# Antibody Fv designs against Salmonella typhi SurA

The target is the PpiC domain of the chaperone SurA from Salmonella typhi.

Target sequence: VTEVHARHILLKPSPIMNDQQARLKLEEIAADIKSGKTTFAAAAKEYSQDPGSANQGGDLGWATPDIFDPAFRDALTKLHKGQISAPVHSSFGWHLIELLD

Starting Fv, each chain numbered sequentially: VH: QVQLVQSGAEVKKPGASVKVSCKASGYTSSGYIINWVRQAPGQGLEWMGWIRLSSGYTDYAQKVQGRVTMTADTSTSTAYMDLRSLRSDDTAVYYCARLPFILQPSDFTVWGQGTTVTVSS VL: DIVMTQTPLSLSVTPGQPASISCKSSQSLVLSNGKSLLYWYLQKPGQPPQLLIYEASNRASGVPDRFSGSGSGTDFTLKISRVEAEDVGIYYCMQNVELPFTFGQGTKVEIK

All structures and binding effects described here are computed, and none has been measured.

1. Heavy Tyr32His + light Ser32Leu leaves predicted binding about the same. Heavy His32 rests on target Ile67 as the tyrosine did, while light Leu32 extends a contact with target Pro13 to Ser14. The starting Fv remains the reference, on which each design is built until one improves on it.

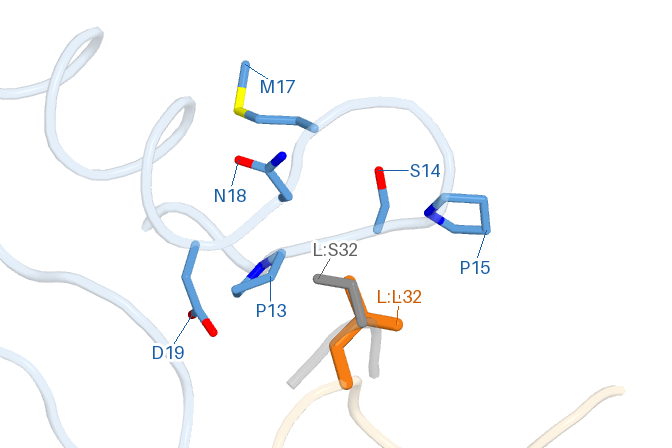
Light Ser32Leu beside target Pro13 and Ser14, with the old side chain gray, the new one orange and target residues blue. The close-ups each come from a single predicted structure, whose polar contacts are dashed; the text follows the consensus of the predictions, so the two can differ.

2. With heavy Ser29Thr + light Leu31Ile, the modelled interaction is essentially unchanged. The threonine keeps a hydrogen bond to the target Thr64 backbone and trades one to its side chain for one to Glu3. Light Ile31 loses the leucine's packing against target Phe92.

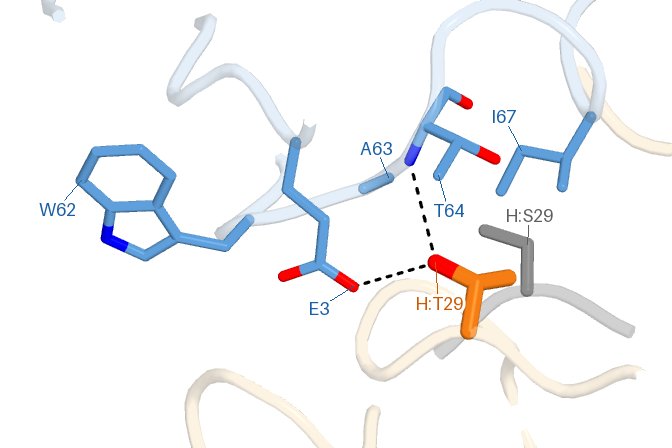
Heavy Ser29Thr near target Glu3, Thr64 and Ile67.

3. Heavy Gln104Leu is predicted to bind worse. The glutamine only grazes target Ile67 and Phe92, and the leucine also brushes Phe68 and Asp69 without settling against them. In this setting it apparently gains too little to offset losses elsewhere, including heavy Arg52's contact with target Leu60.

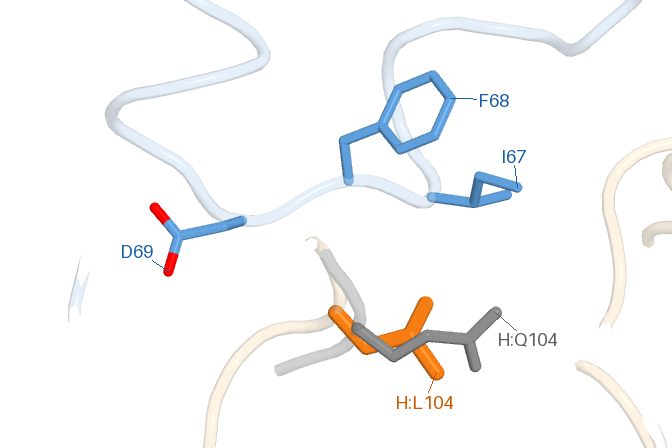
Heavy Gln104Leu facing target Ile67, Phe68 and Asp69.

4. Heavy Ile102Gln + light Asn33Trp is a far poorer predicted binder. The complex cannot be modelled reliably, so there are no new contacts to read. Heavy Ile102 lay against target Leu10, Asp50 and Phe92, a largely nonpolar patch that may not suit an amide. The bulky tryptophan, replacing a residue without steady contacts, could also be responsible.

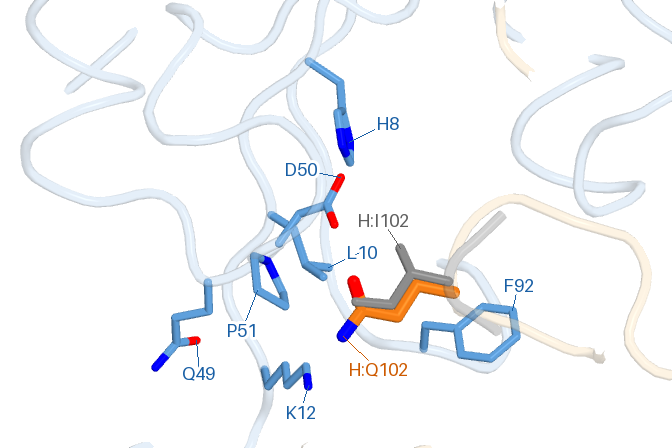
Heavy Ile102Gln with target Leu10, Asp50 and Phe92.

5. Heavy Ser29Gln is expected to bind about as well as the reference. The longer side chain keeps the hydrogen bonds to target Thr64 and spreads over Ala63, Thr64 and Ile67. Heavy Tyr32 meanwhile comes off target Ile67, perhaps cancelling the gain.

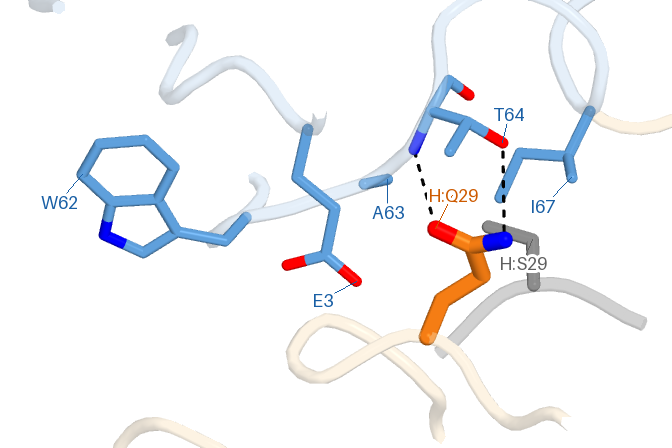
Heavy Ser29Gln alongside target Ala63, Thr64 and Ile67.

6. For heavy Leu103Ile + light Val97Asp, the modelled interaction gets slightly stronger. Heavy Ile103 gives up target His8 but keeps the hydrophobic cluster of Leu60, Phe68 and Phe72 and the backbone hydrogen bond with Asp69. Light Asp97 retains a backbone hydrogen bond to target Lys12 and adds a salt bridge. That charge pairing is a plausible benefit, though neither change is tested alone. Both enter the reference.

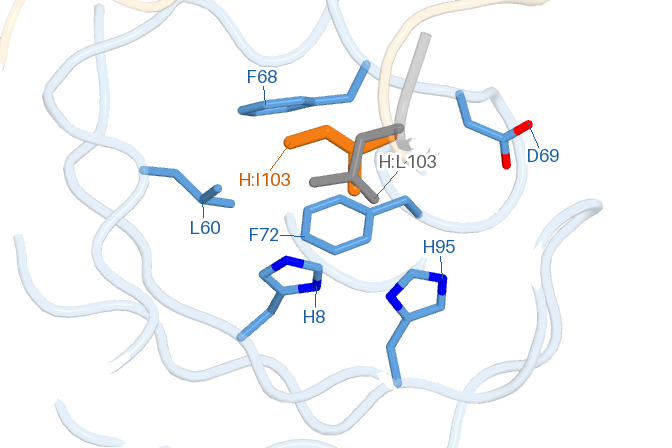
Heavy Leu103Ile among target Leu60, Phe68 and Phe72.

7. Heavy Arg52Asn + heavy Ile103Leu is expected to be a much weaker binder, and no dependable complex emerges. Leucine at heavy 103 was accommodated in the starting Fv, so suspicion falls on the asparagine, which may be too short to reach target Leu60 as the arginine does.

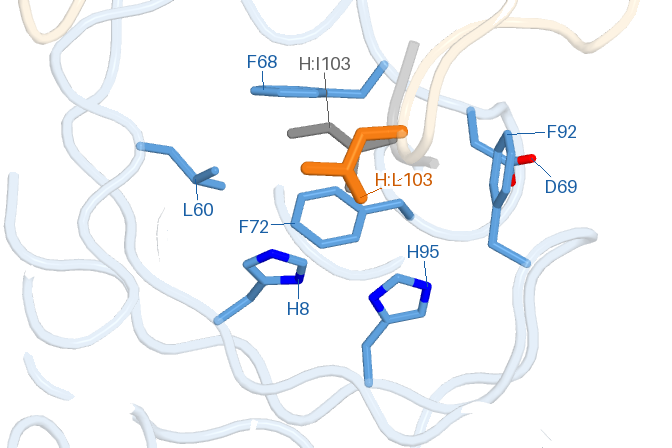
Heavy Ile103Leu with target His8, Leu60 and Phe72.

8. Heavy Ile33Leu makes little difference to predicted binding. Neither isomer holds a steady contact with the target, and hydrogen bonds elsewhere are both gained and lost. The reference keeps isoleucine.

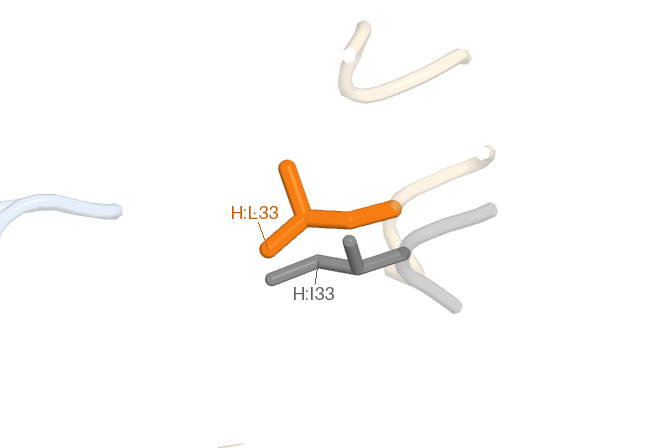
Heavy Ile33Leu, with no target residue near enough to draw.

9. Heavy Gln104Tyr is a better predicted binder and becomes the reference. Where the glutamine skimmed target Ile67 and Asp69, the tyrosine lies against Ile67 and Phe68. Other contacts hold steady, so the gain probably comes from the ring covering these nonpolar side chains.

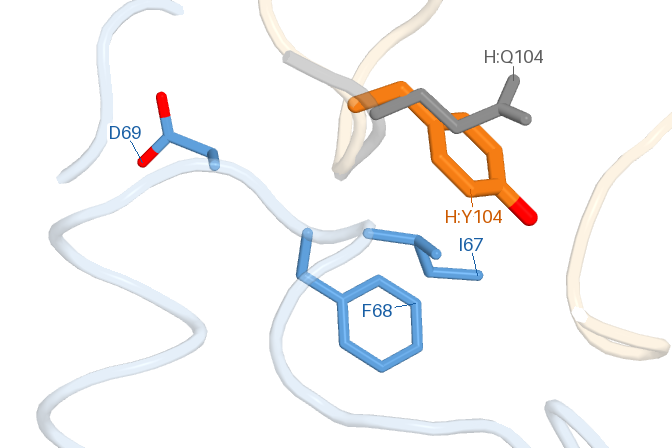
Heavy Gln104Tyr next to target Ile67, Phe68 and Asp69.

10. Heavy Ile102Pro + light Asn33Glu is predicted to bind better, and both changes are carried forward. The proline keeps target Phe92 and exchanges Leu10 and Asp50 for Pro51, possibly while stiffening CDR-H3. Light Glu33 makes no steady contact where the asparagine made only marginal ones, and heavy Tyr57 gains a hydrogen bond and packing with target Asp59. The two changes' contributions cannot be separated.

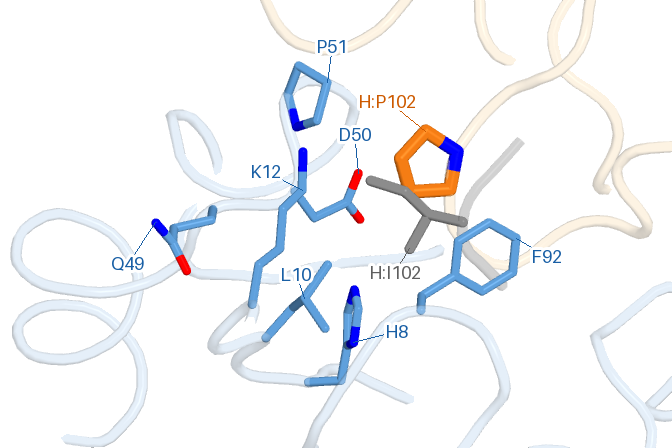
Heavy Ile102Pro near target Leu10, Pro51 and Phe92.

11. With heavy Arg52Lys, the modelled interaction gets much weaker. The lysine hydrogen-bonds to the target backbone at Gly52 and Asp59 but lacks the arginine's packing against Leu60, and heavy Tyr57 lets go of target Asp59. Positive charge alone seems insufficient, and the reach and flat guanidinium of arginine probably matter.

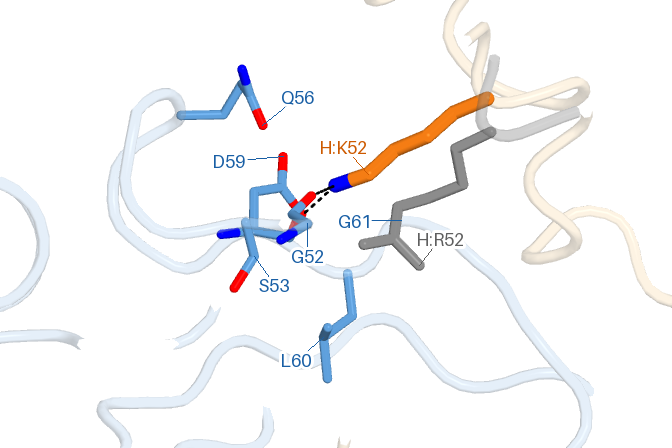
Heavy Arg52Lys beside target Gly52, Asp59 and Leu60.

12. Heavy Ser55Asn is expected to be a weaker binder. The serine had no stable contact, and the asparagine only brushes target Asp59, Leu60 and Gly61. It may disturb neighbouring heavy Tyr57, which loses its hydrogen bond to target Asp59.

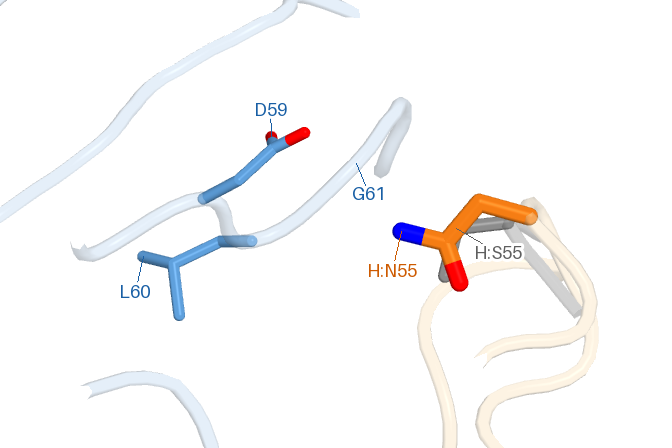
Heavy Ser55Asn by target Asp59, Leu60 and Gly61.

13. Heavy Ile33Thr is predicted to bind far worse. Direct contacts do not explain this, since the isoleucine scarcely reaches target Gly52 and the threonine makes no steady contact. Because leucine was tolerated, a sizeable hydrophobic residue here may support the loops. Consistent with that, heavy Ser54 and Tyr57 lose their hydrogen bonds to target Trp62 and Asp59.

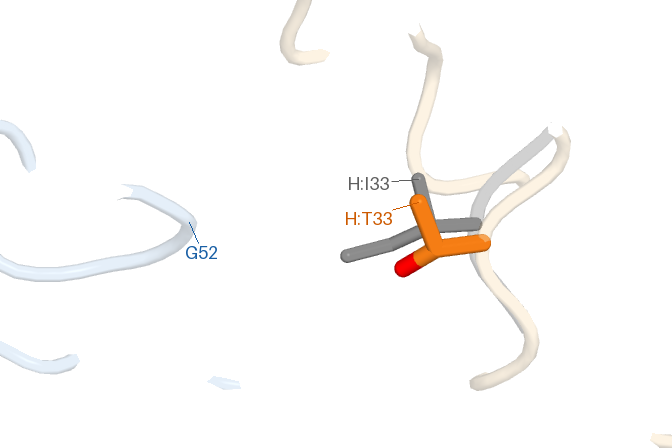
Heavy Ile33Thr with target Gly52.

14. Heavy Ser30Arg + heavy Pro102Tyr gives a poorer predicted binder. The arginine turns glancing contacts into a salt bridge with target Glu3 and packing against Trp62, while the tyrosine adds target Leu10, Lys12 and Asp50. However, heavy Arg52, Ser54 and Tyr57 all lose hydrogen bonds, suggesting that the added bulk shifts CDR-H2.

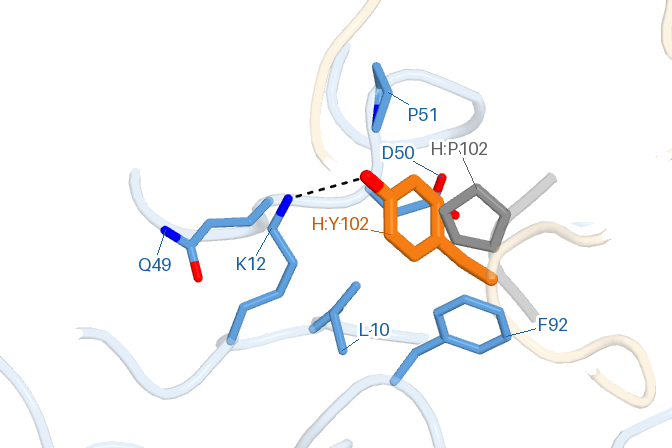
Heavy Pro102Tyr among target Lys12, Pro51 and Phe92.

15. Heavy Arg52Lys + light Leu31Tyr is expected to be a far weaker binder. The lysine again misses target Leu60, and light Tyr31 abandons the leucine's contacts with target Lys12 and Phe92 for a faint one with Asp19. Lysine alone was already very costly, so the tyrosine's share is unclear.

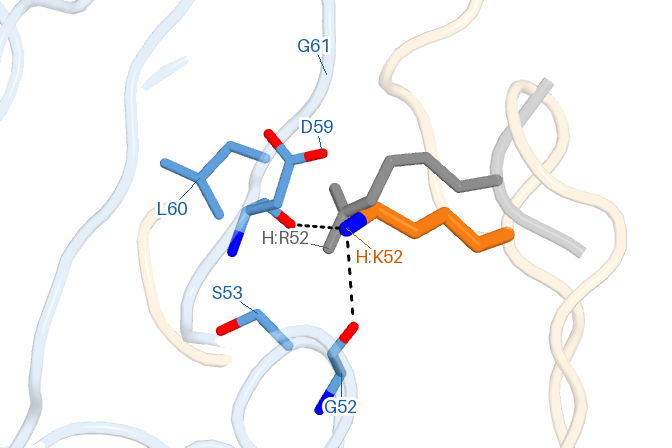
Heavy Arg52Lys near target Gly52, Asp59 and Leu60.

16. Under heavy Pro102Ile + heavy Ile103Leu, the modelled interaction gets weaker. These starting residues regain target Leu10, Asp50 and His8, but heavy 102 leaves target Pro51, heavy Phe101 leaves target Gly52, and light Leu31 leaves target Phe92. The proline and isoleucine pair seems to seat the loop better, despite its smaller footprint.

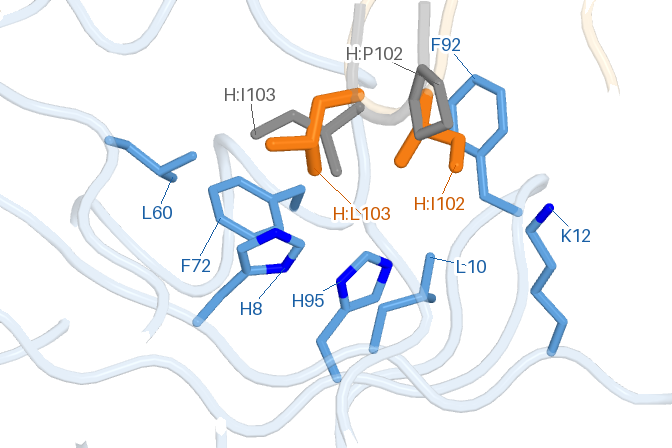
Heavy Pro102Ile + heavy Ile103Leu with target His8, Leu10, Leu60 and Phe92.

17. Heavy Ile103Tyr + heavy Pro105Met is a much poorer predicted binder. Both keep their old contacts, with the tyrosine adding target His8 and Asp50 and the methionine a backbone hydrogen bond to target Ile67, so local contacts do not explain the drop. Crowding at heavy 103 or loss of the proline's rigidity might, and CDR-H2 again loses hydrogen bonds to target Trp62 and Asp59.

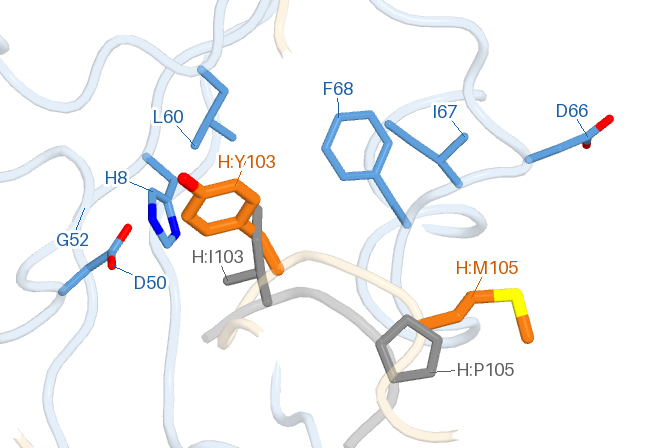
Heavy Ile103Tyr + heavy Pro105Met with target His8, Asp50, Ile67 and Phe68.

18. Heavy Tyr104Gln is predicted to bind worse. Packing against target Ile67 and Phe68 gives way to slight contact with Ile67 and Asp69. This mirrors design 9 and supports the value of covering that patch.

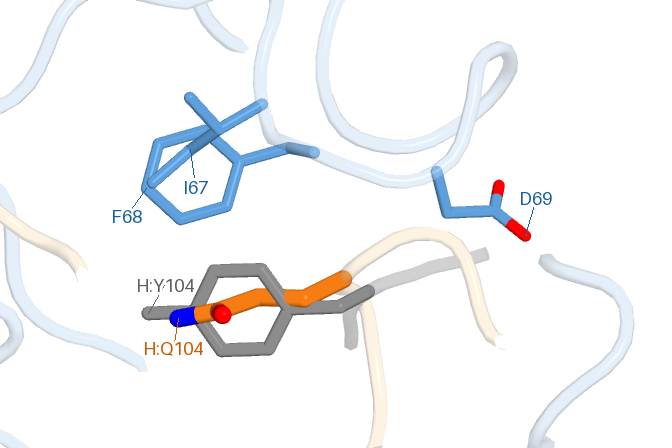
Heavy Tyr104Gln facing target Ile67, Phe68 and Asp69.

19. Heavy Tyr104Leu leaves the modelled interaction about level, and the reference keeps tyrosine. Unlike in design 3, leucine now sits against target Ile67 and Phe68. Nonpolar packing thus seems to matter more than aromaticity, with leucine's fit depending on the surrounding residues.

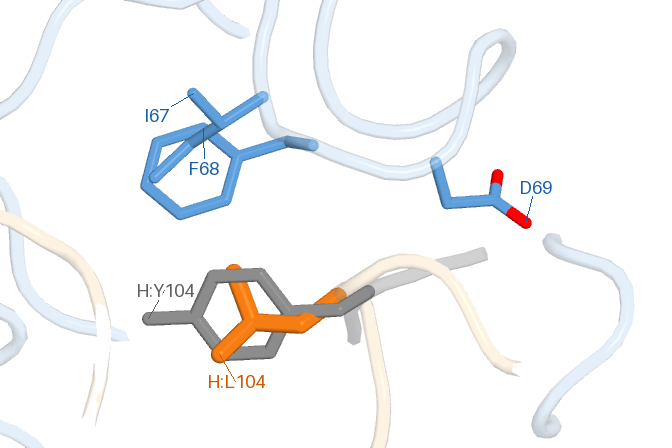
Heavy Tyr104Leu beside target Ile67, Phe68 and Asp69.

The best overall is design 10, carrying heavy Ile102Pro + heavy Leu103Ile + heavy Gln104Tyr + light Asn33Glu + light Val97Asp. It is predicted to bind far better than the starting Fv, with moderate confidence in the modelled interface.

Final sequence: VH: QVQLVQSGAEVKKPGASVKVSCKASGYTSSGYIINWVRQAPGQGLEWMGWIRLSSGYTDYAQKVQGRVTMTADTSTSTAYMDLRSLRSDDTAVYYCARLPFPIYPSDFTVWGQGTTVTVSS VL: DIVMTQTPLSLSVTPGQPASISCKSSQSLVLSEGKSLLYWYLQKPGQPPQLLIYEASNRASGVPDRFSGSGSGTDFTLKISRVEAEDVGIYYCMQNDELPFTFGQGTKVEIK

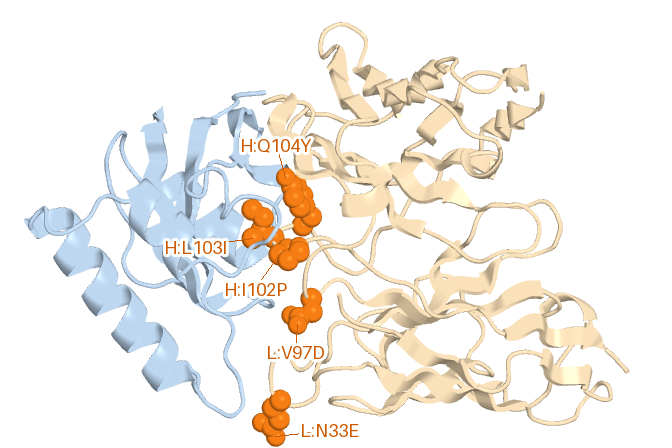
The whole final complex, with the target pale blue, the binder pale orange and side chains that differ from the start as orange spheres.

The predictions favor a compact, largely nonpolar CDR-H3 against this target. Heavy Phe101 and Pro102 together cover target Pro51, Gly52 and Phe92, heavy Ile103 fits against target Leu60, Phe68 and Phe72, and heavy Pro105 adds to the Phe68 contact. Heavy 104 needs a side chain that really lies on target Ile67 and Phe68, either tyrosine or, in the final setting, leucine.

Around that core, they favor arginine at heavy 52 against target Leu60, heavy Ser54 and Tyr57 hydrogen-bonded to target Trp62 and Asp59, and an aliphatic residue at heavy 33. In the favored light chain, Asp97 pairs with target Lys12 and Leu31 rests on target Phe92. Heavy 29 and 32 and light 32 appear more tolerant.

The changes to avoid are replacing heavy Arg52, even with lysine, putting threonine at heavy 33 or asparagine at heavy 55, and returning to glutamine at heavy 104. Tyrosine at heavy 102 or 103 is also suspect, though each is seen only in a paired change. In both designs, extra local contacts come with lost CDR-H2 hydrogen bonds and weaker predicted binding.